# A nanobody against a STAS domain, change by change

The starting design is a nanobody that sits against a short helix near the end of its target, a STAS domain-containing protein from Acidobacteriota, with its third binding loop (CDR3) reaching across to a neighbouring strand.

Target: MILQFTKRQIEPGMTSLEIRGSIHCGPECARLERQVEELIGISETRVILDMAGVTHMDSAAIGSLVRCLVKLKKAGGGLRMACAQPMVDYCLKITKLDKMLPNYGSVGEAAMGFSAAGTAQA

Starting nanobody: QVQLVESGGGLVQAGGSLRLSCAASGFISSKSATGWYRQAPGKEREFVAAISRRDGRTYYADSVKGRFTISRDNAKNTVYLQMNSLKPEDTAVYYCAVATPDSARGPRYEFYWGQGTQVTVSS

Backbone model:
């Protein structure tokens, strides 16, 4: 399945990035990281990954998520994740990254408390 | 379009309790979350609590954990904030907020805000 991205602004500075497909190392990871870099370039630094359509991720894809988080934090924002399927959620738990990237139950939940005034202190 | 009406605010003594209500009208997606924010005079608006429409998962700011409880009644499109052990620093205007797609198939998530209800906690 070809990896697809859809960007949706929720409010100024906060955008959801819907991802559909499988994320494997190499080109797919590079495309994901480029999407985040583009958002940083337009000052959209609070990013919510909508993971409902992500059916598979490997360890390189997990590394790409961490790199995106670091870049977004350096830009003054952050990264949140929503609707990850059980296999992706399990991968984050066994790598102990689930506290850095909690799996929110919906994009709306991930948006709550992700305000400019209180940037991701959870 | 979503319209939110808060109620239940008022004046209460420190250590007392209040229950806020947020009634919503209009389309509310099952992918939405409803929450409470508050703003004291001269301060920035801060997050208080949120609840998922779909599964009832709750989120709380550290400053209110153990004292406040958020709950919902999806049939009435209403969310409640039970505030116990109130302190003077809880004094603020409390706003209901909904983060939801603006229609069932709309790709855009929107924040909708109520008008606010005043909570005053006296010593």
């Amino acid at each position: 399945m070809i990896l697809q991205f859809t960007k949706r602004q929720i409010e100024p500075g906060m955008t959801s990035l819907e991802i559909r497909g499988s994320i494997h190392c190499g080109p797919e990871c590079a495309r994901l990281e480029r999407q985040v870099e583009e958002l940083i370039g337009i000052s959209e630094t609070r990013v919510i990954l909508d993971m409902a359509g992500v059916t598979h991720m490997d360890s390189a894809a997990i590394g790409s998520l961490v790199r995106c988080l670091v870049k977004l934090k350096k830009a003054g924002g952050g990264l949140r994740m929503a609707c990850a399927q059980p296999m992706v959620d399990y991968c984050l738990k066994i790598t102990k990254l689930d506290k850095m990237l909690p799996n929110y139950g919906s994009v709306g939940e991930a948006a709550m408390g992700f305000s400019a005034a209180g940037t991701a202190q959870a | 379009q979503v319209q939110l009406v808060e109620s239940g605010g008022g004046l209460v003594q420190a250590g007392g309790s209040l229950r806020l209500s947020c009634a919503a009208s209009g389309f509310i997606s099952s992918k939405s979350a409803t929450g409470w924010y508050r703003q004291a005079p001269g301060k920035e608006r801060e997050f208080v609590a949120a609840i998922s429409r779909r599964d009832g998962r709750t989120y709380y700011a550290d400053s209110v954990k153990g004292r406040f409880t958020i709950s919902r009644d999806n049939a009435k499109n209403t969310v409640y904030l039970q505030m116990n052990s109130l302190k003077p620093e809880d004094t603020a205007v409390y706003y209901c907020a909904v983060a939801t797609p603006d229609s069932a198939r709309g790709p855009r998530y929107e924040f909708y805000w109520g008008q606010g209800t005043q909570v005053t906690v006296s010593s």

Numbering is sequential along each chain, rather than by an antibody scheme. Every structure and outcome here is computed, and none has been confirmed by experiment.

The target's M112 lies at the centre, surrounded by the binder's A33, Y37, F47, A50 and F111. On one side, S52 and Y59 of the binder's CDR2 hydrogen-bond to target E109. On the other, P107, Y109 and F111 of CDR3 cover the target's R8 and I10, the two aromatics also touching the helix.

## E110K

Binder E110, in CDR3, has no consistent contact with the target. Making it a lysine appears to boost predicted binding, and the change is kept. The lysine only grazes target I10, so the contacts do not explain the gain, though reversing the charge could affect the loop or its longer-range electrostatics.

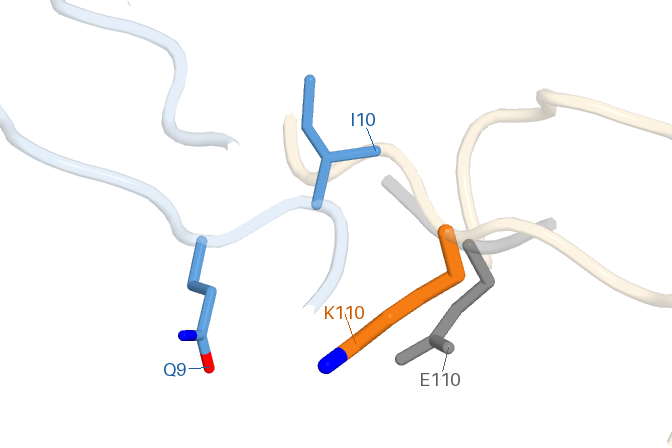
E110K beside target Q9 and I10, with the old side chain in gray, the new one in orange and the target in blue. These views use one predicted model apiece and draw its polar contacts as dashes; the text counts only contacts that most of the models share.

## V98H + P107E + Y109N

All three positions are in CDR3. V98 brushes target M112, P107 rests on target R8, and Y109 covers the target's I10, V107 and G108. Introduced together, these changes are a large setback for predicted binding.

H98 still brushes M112, but the glutamate hardly reaches R8, the asparagine keeps only a trace of contact with I10, and binder Y37 comes off M112. Stripping a broad ring from a nonpolar patch is a plausible cause, though the three effects cannot be separated.

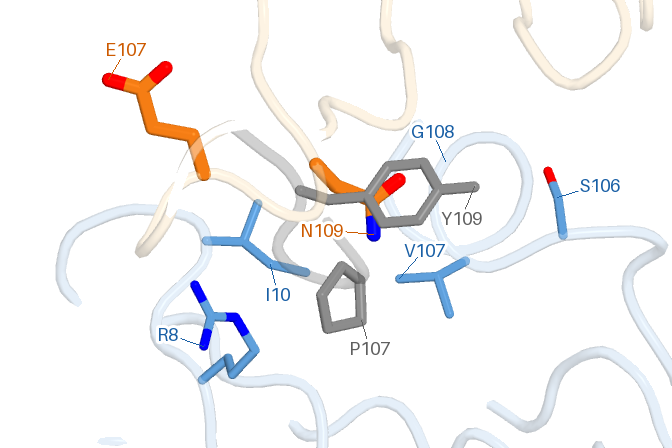
Y109N and P107E with target R8, I10, V107 and G108.

## S32A + A99V + P107R

Binder S32, in CDR1, makes no steady contact, while in CDR3 A99 touches target G108 and P107 lies on target R8. With these changes the binder is expected to bind more readily, and all three are carried forward.

V99 now reaches the target's A111 and M112 as well as G108, suggesting that alanine left room to fill. R107 stays against R8 despite their like charges and forms a salt bridge with target E18. A32 remains out of contact. Either the packing or the salt bridge could account for the gain.

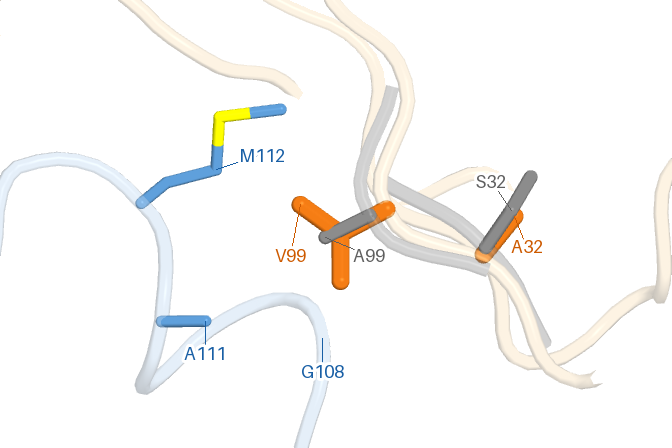
A99V and S32A with target G108, A111 and M112.

## K31G + R54S + F111I

In the best design so far, the backbone of CDR1's K31 hydrogen-bonds to target S106. R54, in CDR2, bonds to the backbone of target G105 and pairs with target E109, while F111 lies against the target's I10, E11, M14 and A111. Under these changes, predicted affinity moves downward, and the mutant is dropped.

G31 only skims S106, S54 loses both of the arginine's interactions, and I111 retains just I10 and E11. Any of these losses could contribute.

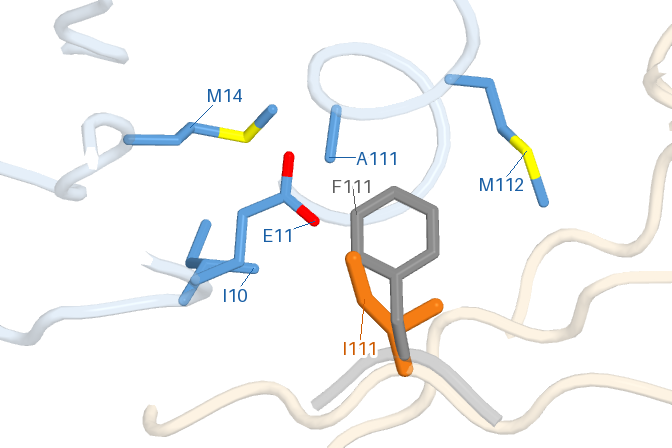
F111I with target I10, E11, M14, A111 and M112.

## K31G

Here binder K31, with its backbone bond to target S106, is changed alone. In the prediction this is a wash, and the lysine stays. Glycine makes the same bond, which needs no side chain, and binder Y37 picks up a hydrogen bond to target S115. The previous loss therefore more likely came from R54S, F111I or the combination.

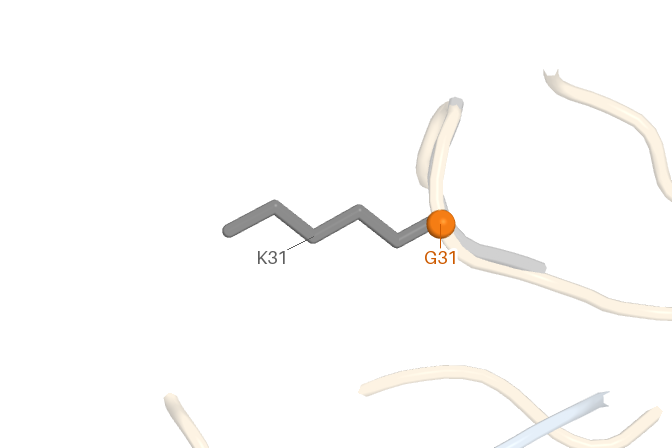
K31G, with no target residue near enough to be drawn.

## A50I + A97G + V98Y

Binder A50, in CDR2, sits against target M112, which A97 and V98 at the base of CDR3 touch only lightly. The trio seems to hurt predicted binding badly. No reliable pose emerges, so there are no new contacts to read. Two larger side chains might crowd the methionine, or the glycine might loosen the loop.

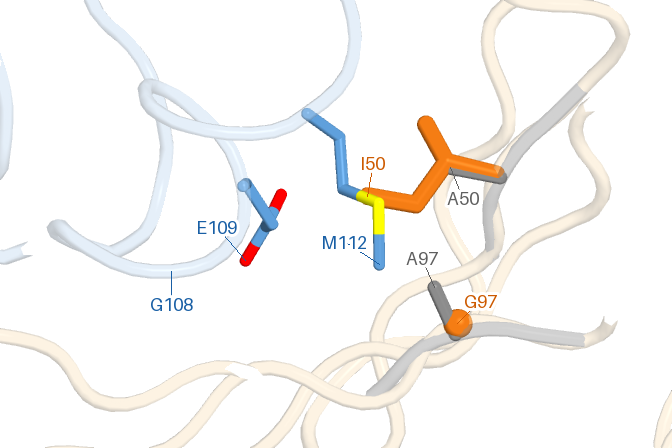
A50I and A97G, laid onto the earlier design's pose, with target G108, E109 and M112.

## F111Y

This adds a hydroxyl to the binder ring that covers target I10, E11, M14 and A111. It appears to compromise predicted binding severely. The tyrosine hydrogen-bonds to E11 but gives up the phenylalanine's packing, and binder V99 loses A111. Presumably the hydroxyl shifts the ring off a largely nonpolar surface, and one hydrogen bond cannot repay that.

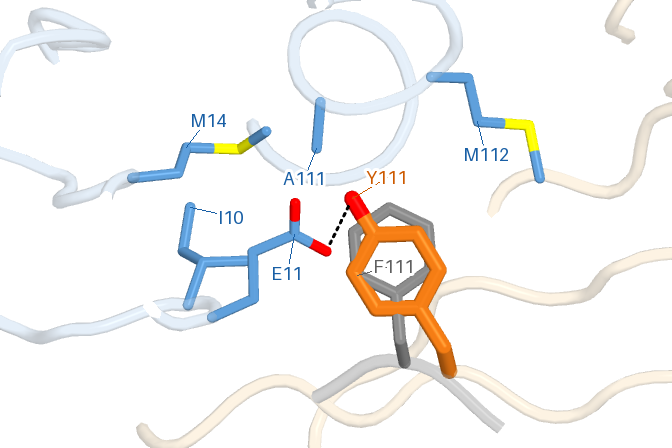
F111Y with target I10, E11, M14, A111 and M112.

## A50V

Binder A50, against target M112, now gains just two methyl groups. Introduced alone, this change is a major setback for modelled binding.

The valine touches both M112 and target E109, and a few contacts appear elsewhere. But binder A33 loses M112, and the hydrogen bonds from binder Y59 to E109 and binder K31 to target S106 disappear. The site seems too tight for a branched side chain, which would also fit the earlier result with isoleucine.

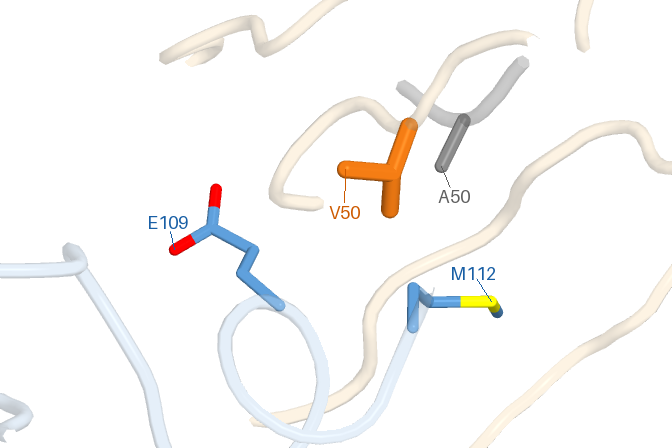
A50V with target E109 and M112.

## A33M + R57Y + F111R

Binder A33, in CDR1, nestles against target G108, E109 and M112. R57, in CDR2, bonds to the backbone of target N103, and F111 covers the patch around target I10 and M14. Together these changes are predicted to make the binder bind far less readily, and no dependable pose is found. Added bulk against the helix, a lost hydrogen bond and a charge on a nonpolar patch are all possible reasons.

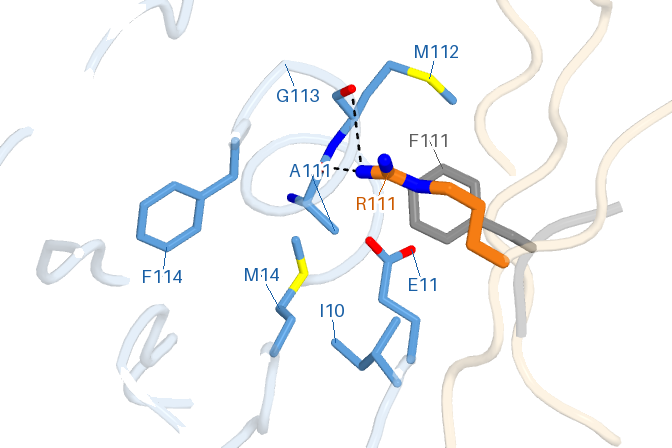
F111R with target I10, E11, M14, A111 and M112.

## V99L

Binder V99 fits against target G108, A111 and M112. Under the change to leucine, computed affinity falls, so valine stays. Leucine reaches target I10 but leaves M112. Binder Y109 loses I10, and binder F111 trades M14 and A111 for M112. The longer side chain probably displaces its aromatic neighbours.

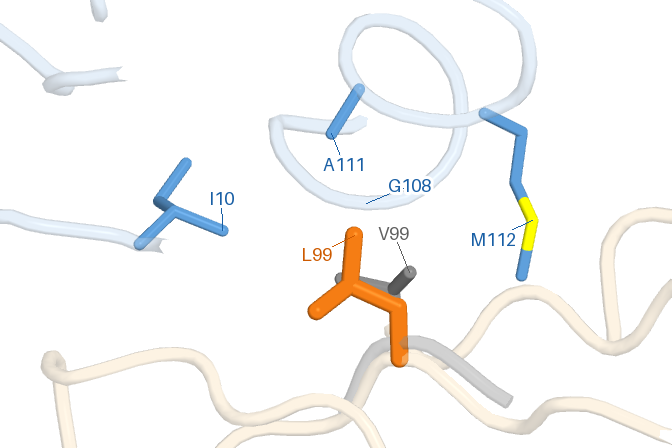
V99L with target I10, G108, A111 and M112.

## S52A + D55S + R108T

In CDR2, S52 touches and hydrogen-bonds to target E109, and D55 holds a negative charge close to that same glutamate. R108, in CDR3, grazes target R8. By the prediction, this set is likely an improvement, and it becomes the best design so far.

A52 keeps the packing without the hydrogen bond, S55 just brushes E109, and T108 skims target R8 and Q9. Binder K31 loses its bond to target S106. Relief of repulsion near E109, and perhaps near R8, is a reasonable explanation, though no change is tested alone.

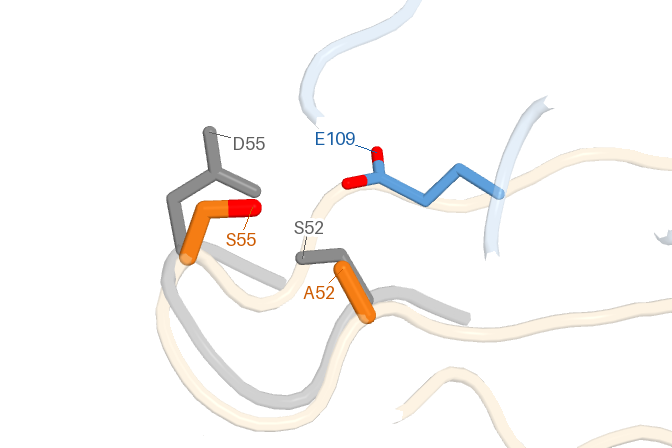
S52A and D55S beside target E109.

## K31G + D102V + F111I

Binder K31 now only brushes target S106, D102 in CDR3 has no steady contact, and F111 still covers target I10, E11, M14 and A111. The combination seems neutral for predicted binding and is not kept.

G31 and V102 add no contacts, I111 again holds only I10 and E11, and binder Y109 leaves I10. Meanwhile, binder R107 gains a salt bridge with target D50 and escapes the charge of target R8, to which binder T108 now hydrogen-bonds. These gains may offset the lost packing. Since K31G and F111I are tolerated here, suspicion for the earlier loss falls on R54S, although the background differs.

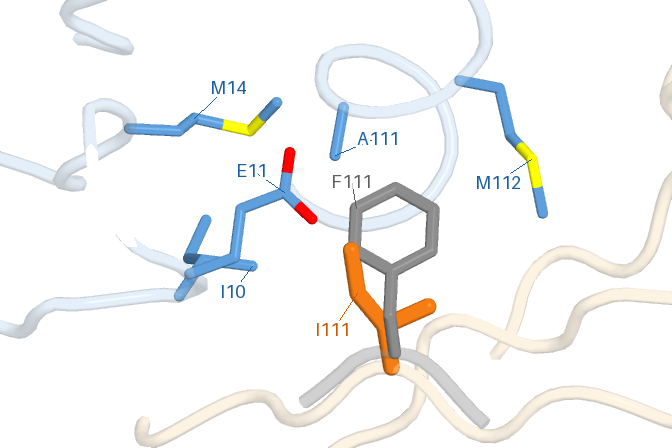
F111I with target I10, E11, M14, A111 and M112.

## G35S + R107Y + Y109M

Binder G35, in CDR1, lightly touches target M112. R107 lies on target R8 and pairs with E18, and Y109 spans the target's I10, V107 and G108. The mutant appears to compromise predicted binding heavily, leaving no trustworthy pose. It removes both a salt bridge and a broad ring from the interface while adding a side chain near M112, and any of these could matter.

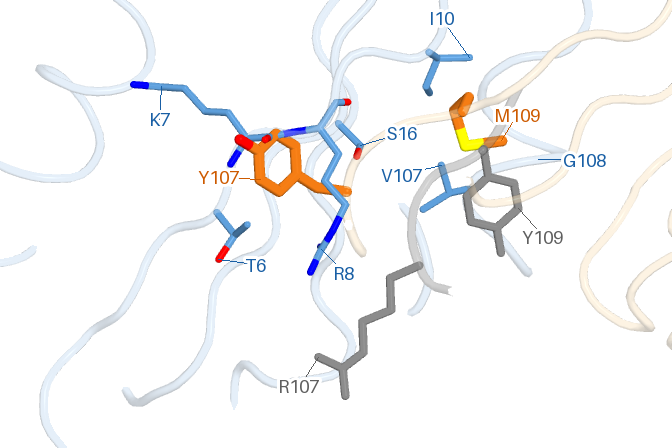
Y109M and R107Y, laid onto the earlier design's pose, with target R8, I10, V107 and G108.

## K31I + R57M + Y109F

Binder K31 skims target S106, R57 bonds to the backbone of target N103, and Y109 bridges the strand and helix. Introduced into this binder, the changes are a large predicted setback.

The nanobody moves to a different pose. I31 and M57 have no steady contacts, and F109 lands on another patch, including the target's M57, I62, C91 and I94. Those contacts belong to a much less favoured arrangement and say little about phenylalanine at the original site.

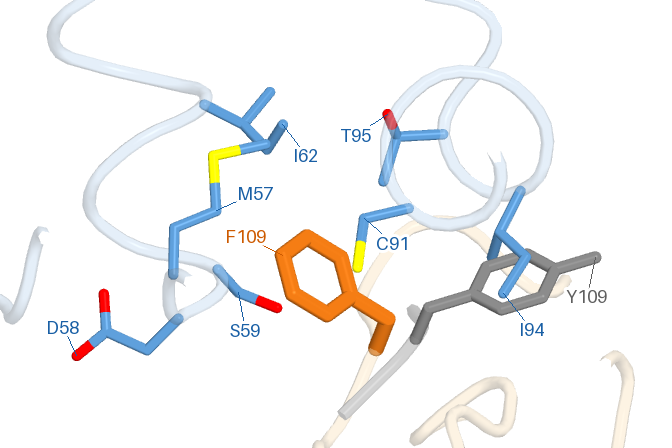
Y109F, with the old binder laid onto the new pose, among target M57, S59, I62, C91 and I94.

## G35T + Y59F + Y109F

Binder G35 borders target M112, Y59 lies against target Y104 and E109 and hydrogen-bonds to the latter, and Y109 covers target I10, V107 and G108. The binder is now expected to bind much less readily, with no convincing pose. Phenylalanine cannot make Y59's bond, and threonine may crowd M112, but neither effect can be separated from the loss of Y109's hydroxyl.

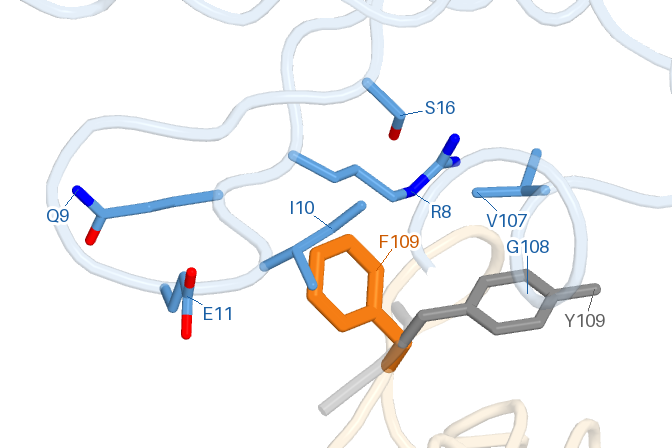
Y109F, laid onto the earlier design's pose, with target R8, I10, V107 and G108.

## What the target asks of a binder

The overall best design carries S32A + S52A + D55S + A99V + P107R + R108T + E110K. It is predicted to bind far better than the start, with a confidently modelled interface.

Final nanobody: QVQLVESGGGLVQAGGSLRLSCAASGFISSKAATGWYRQAPGKEREFVAAIARRSGRTYYADSVKGRFTISRDNAKNTVYLQMNSLKPEDTAVYYCAVVTPDSARGRTYKFYWGQGTQVTVSS

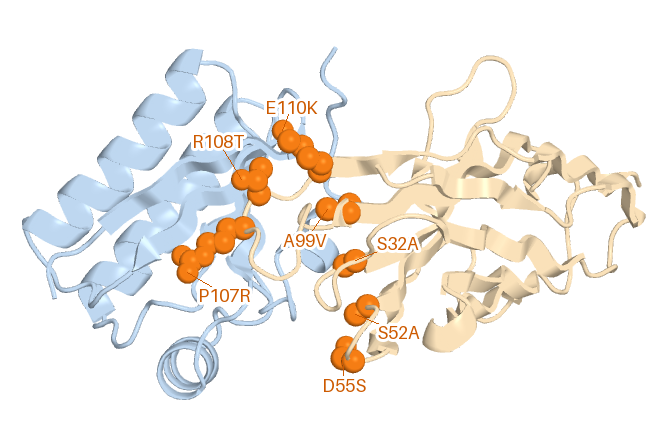
The final complex, with the target in pale blue, the binder in pale orange and the side chains that differ from the start as orange spheres.

The predictions favour a close fit around target M112, with the binder's framework Y37 and F47 beside small residues at 33, 35 and 50. The evidence for staying small is clearest at 50, where even valine is costly. Binder position 99 appears to suit valine, with leucine too long.

Over the target's I10 and the adjoining helix, they favour binder Y109 and F111. Every mutant replacing Y109 fares much worse, though each has other changes too. At 111, isoleucine can be tolerated in combination, whereas tyrosine is strongly disfavoured.

At the polar edges, the favoured design keeps binder Y59 bonded to target E109, R57 bonded to the backbone of target N103, and R107 paired with target E18. It also has K110, and R54 is probably worth retaining. The predictions argue against extra bulk near M112, against trading nonpolar packing for a lone hydrogen bond and, more tentatively, against an acidic side chain beside target E109.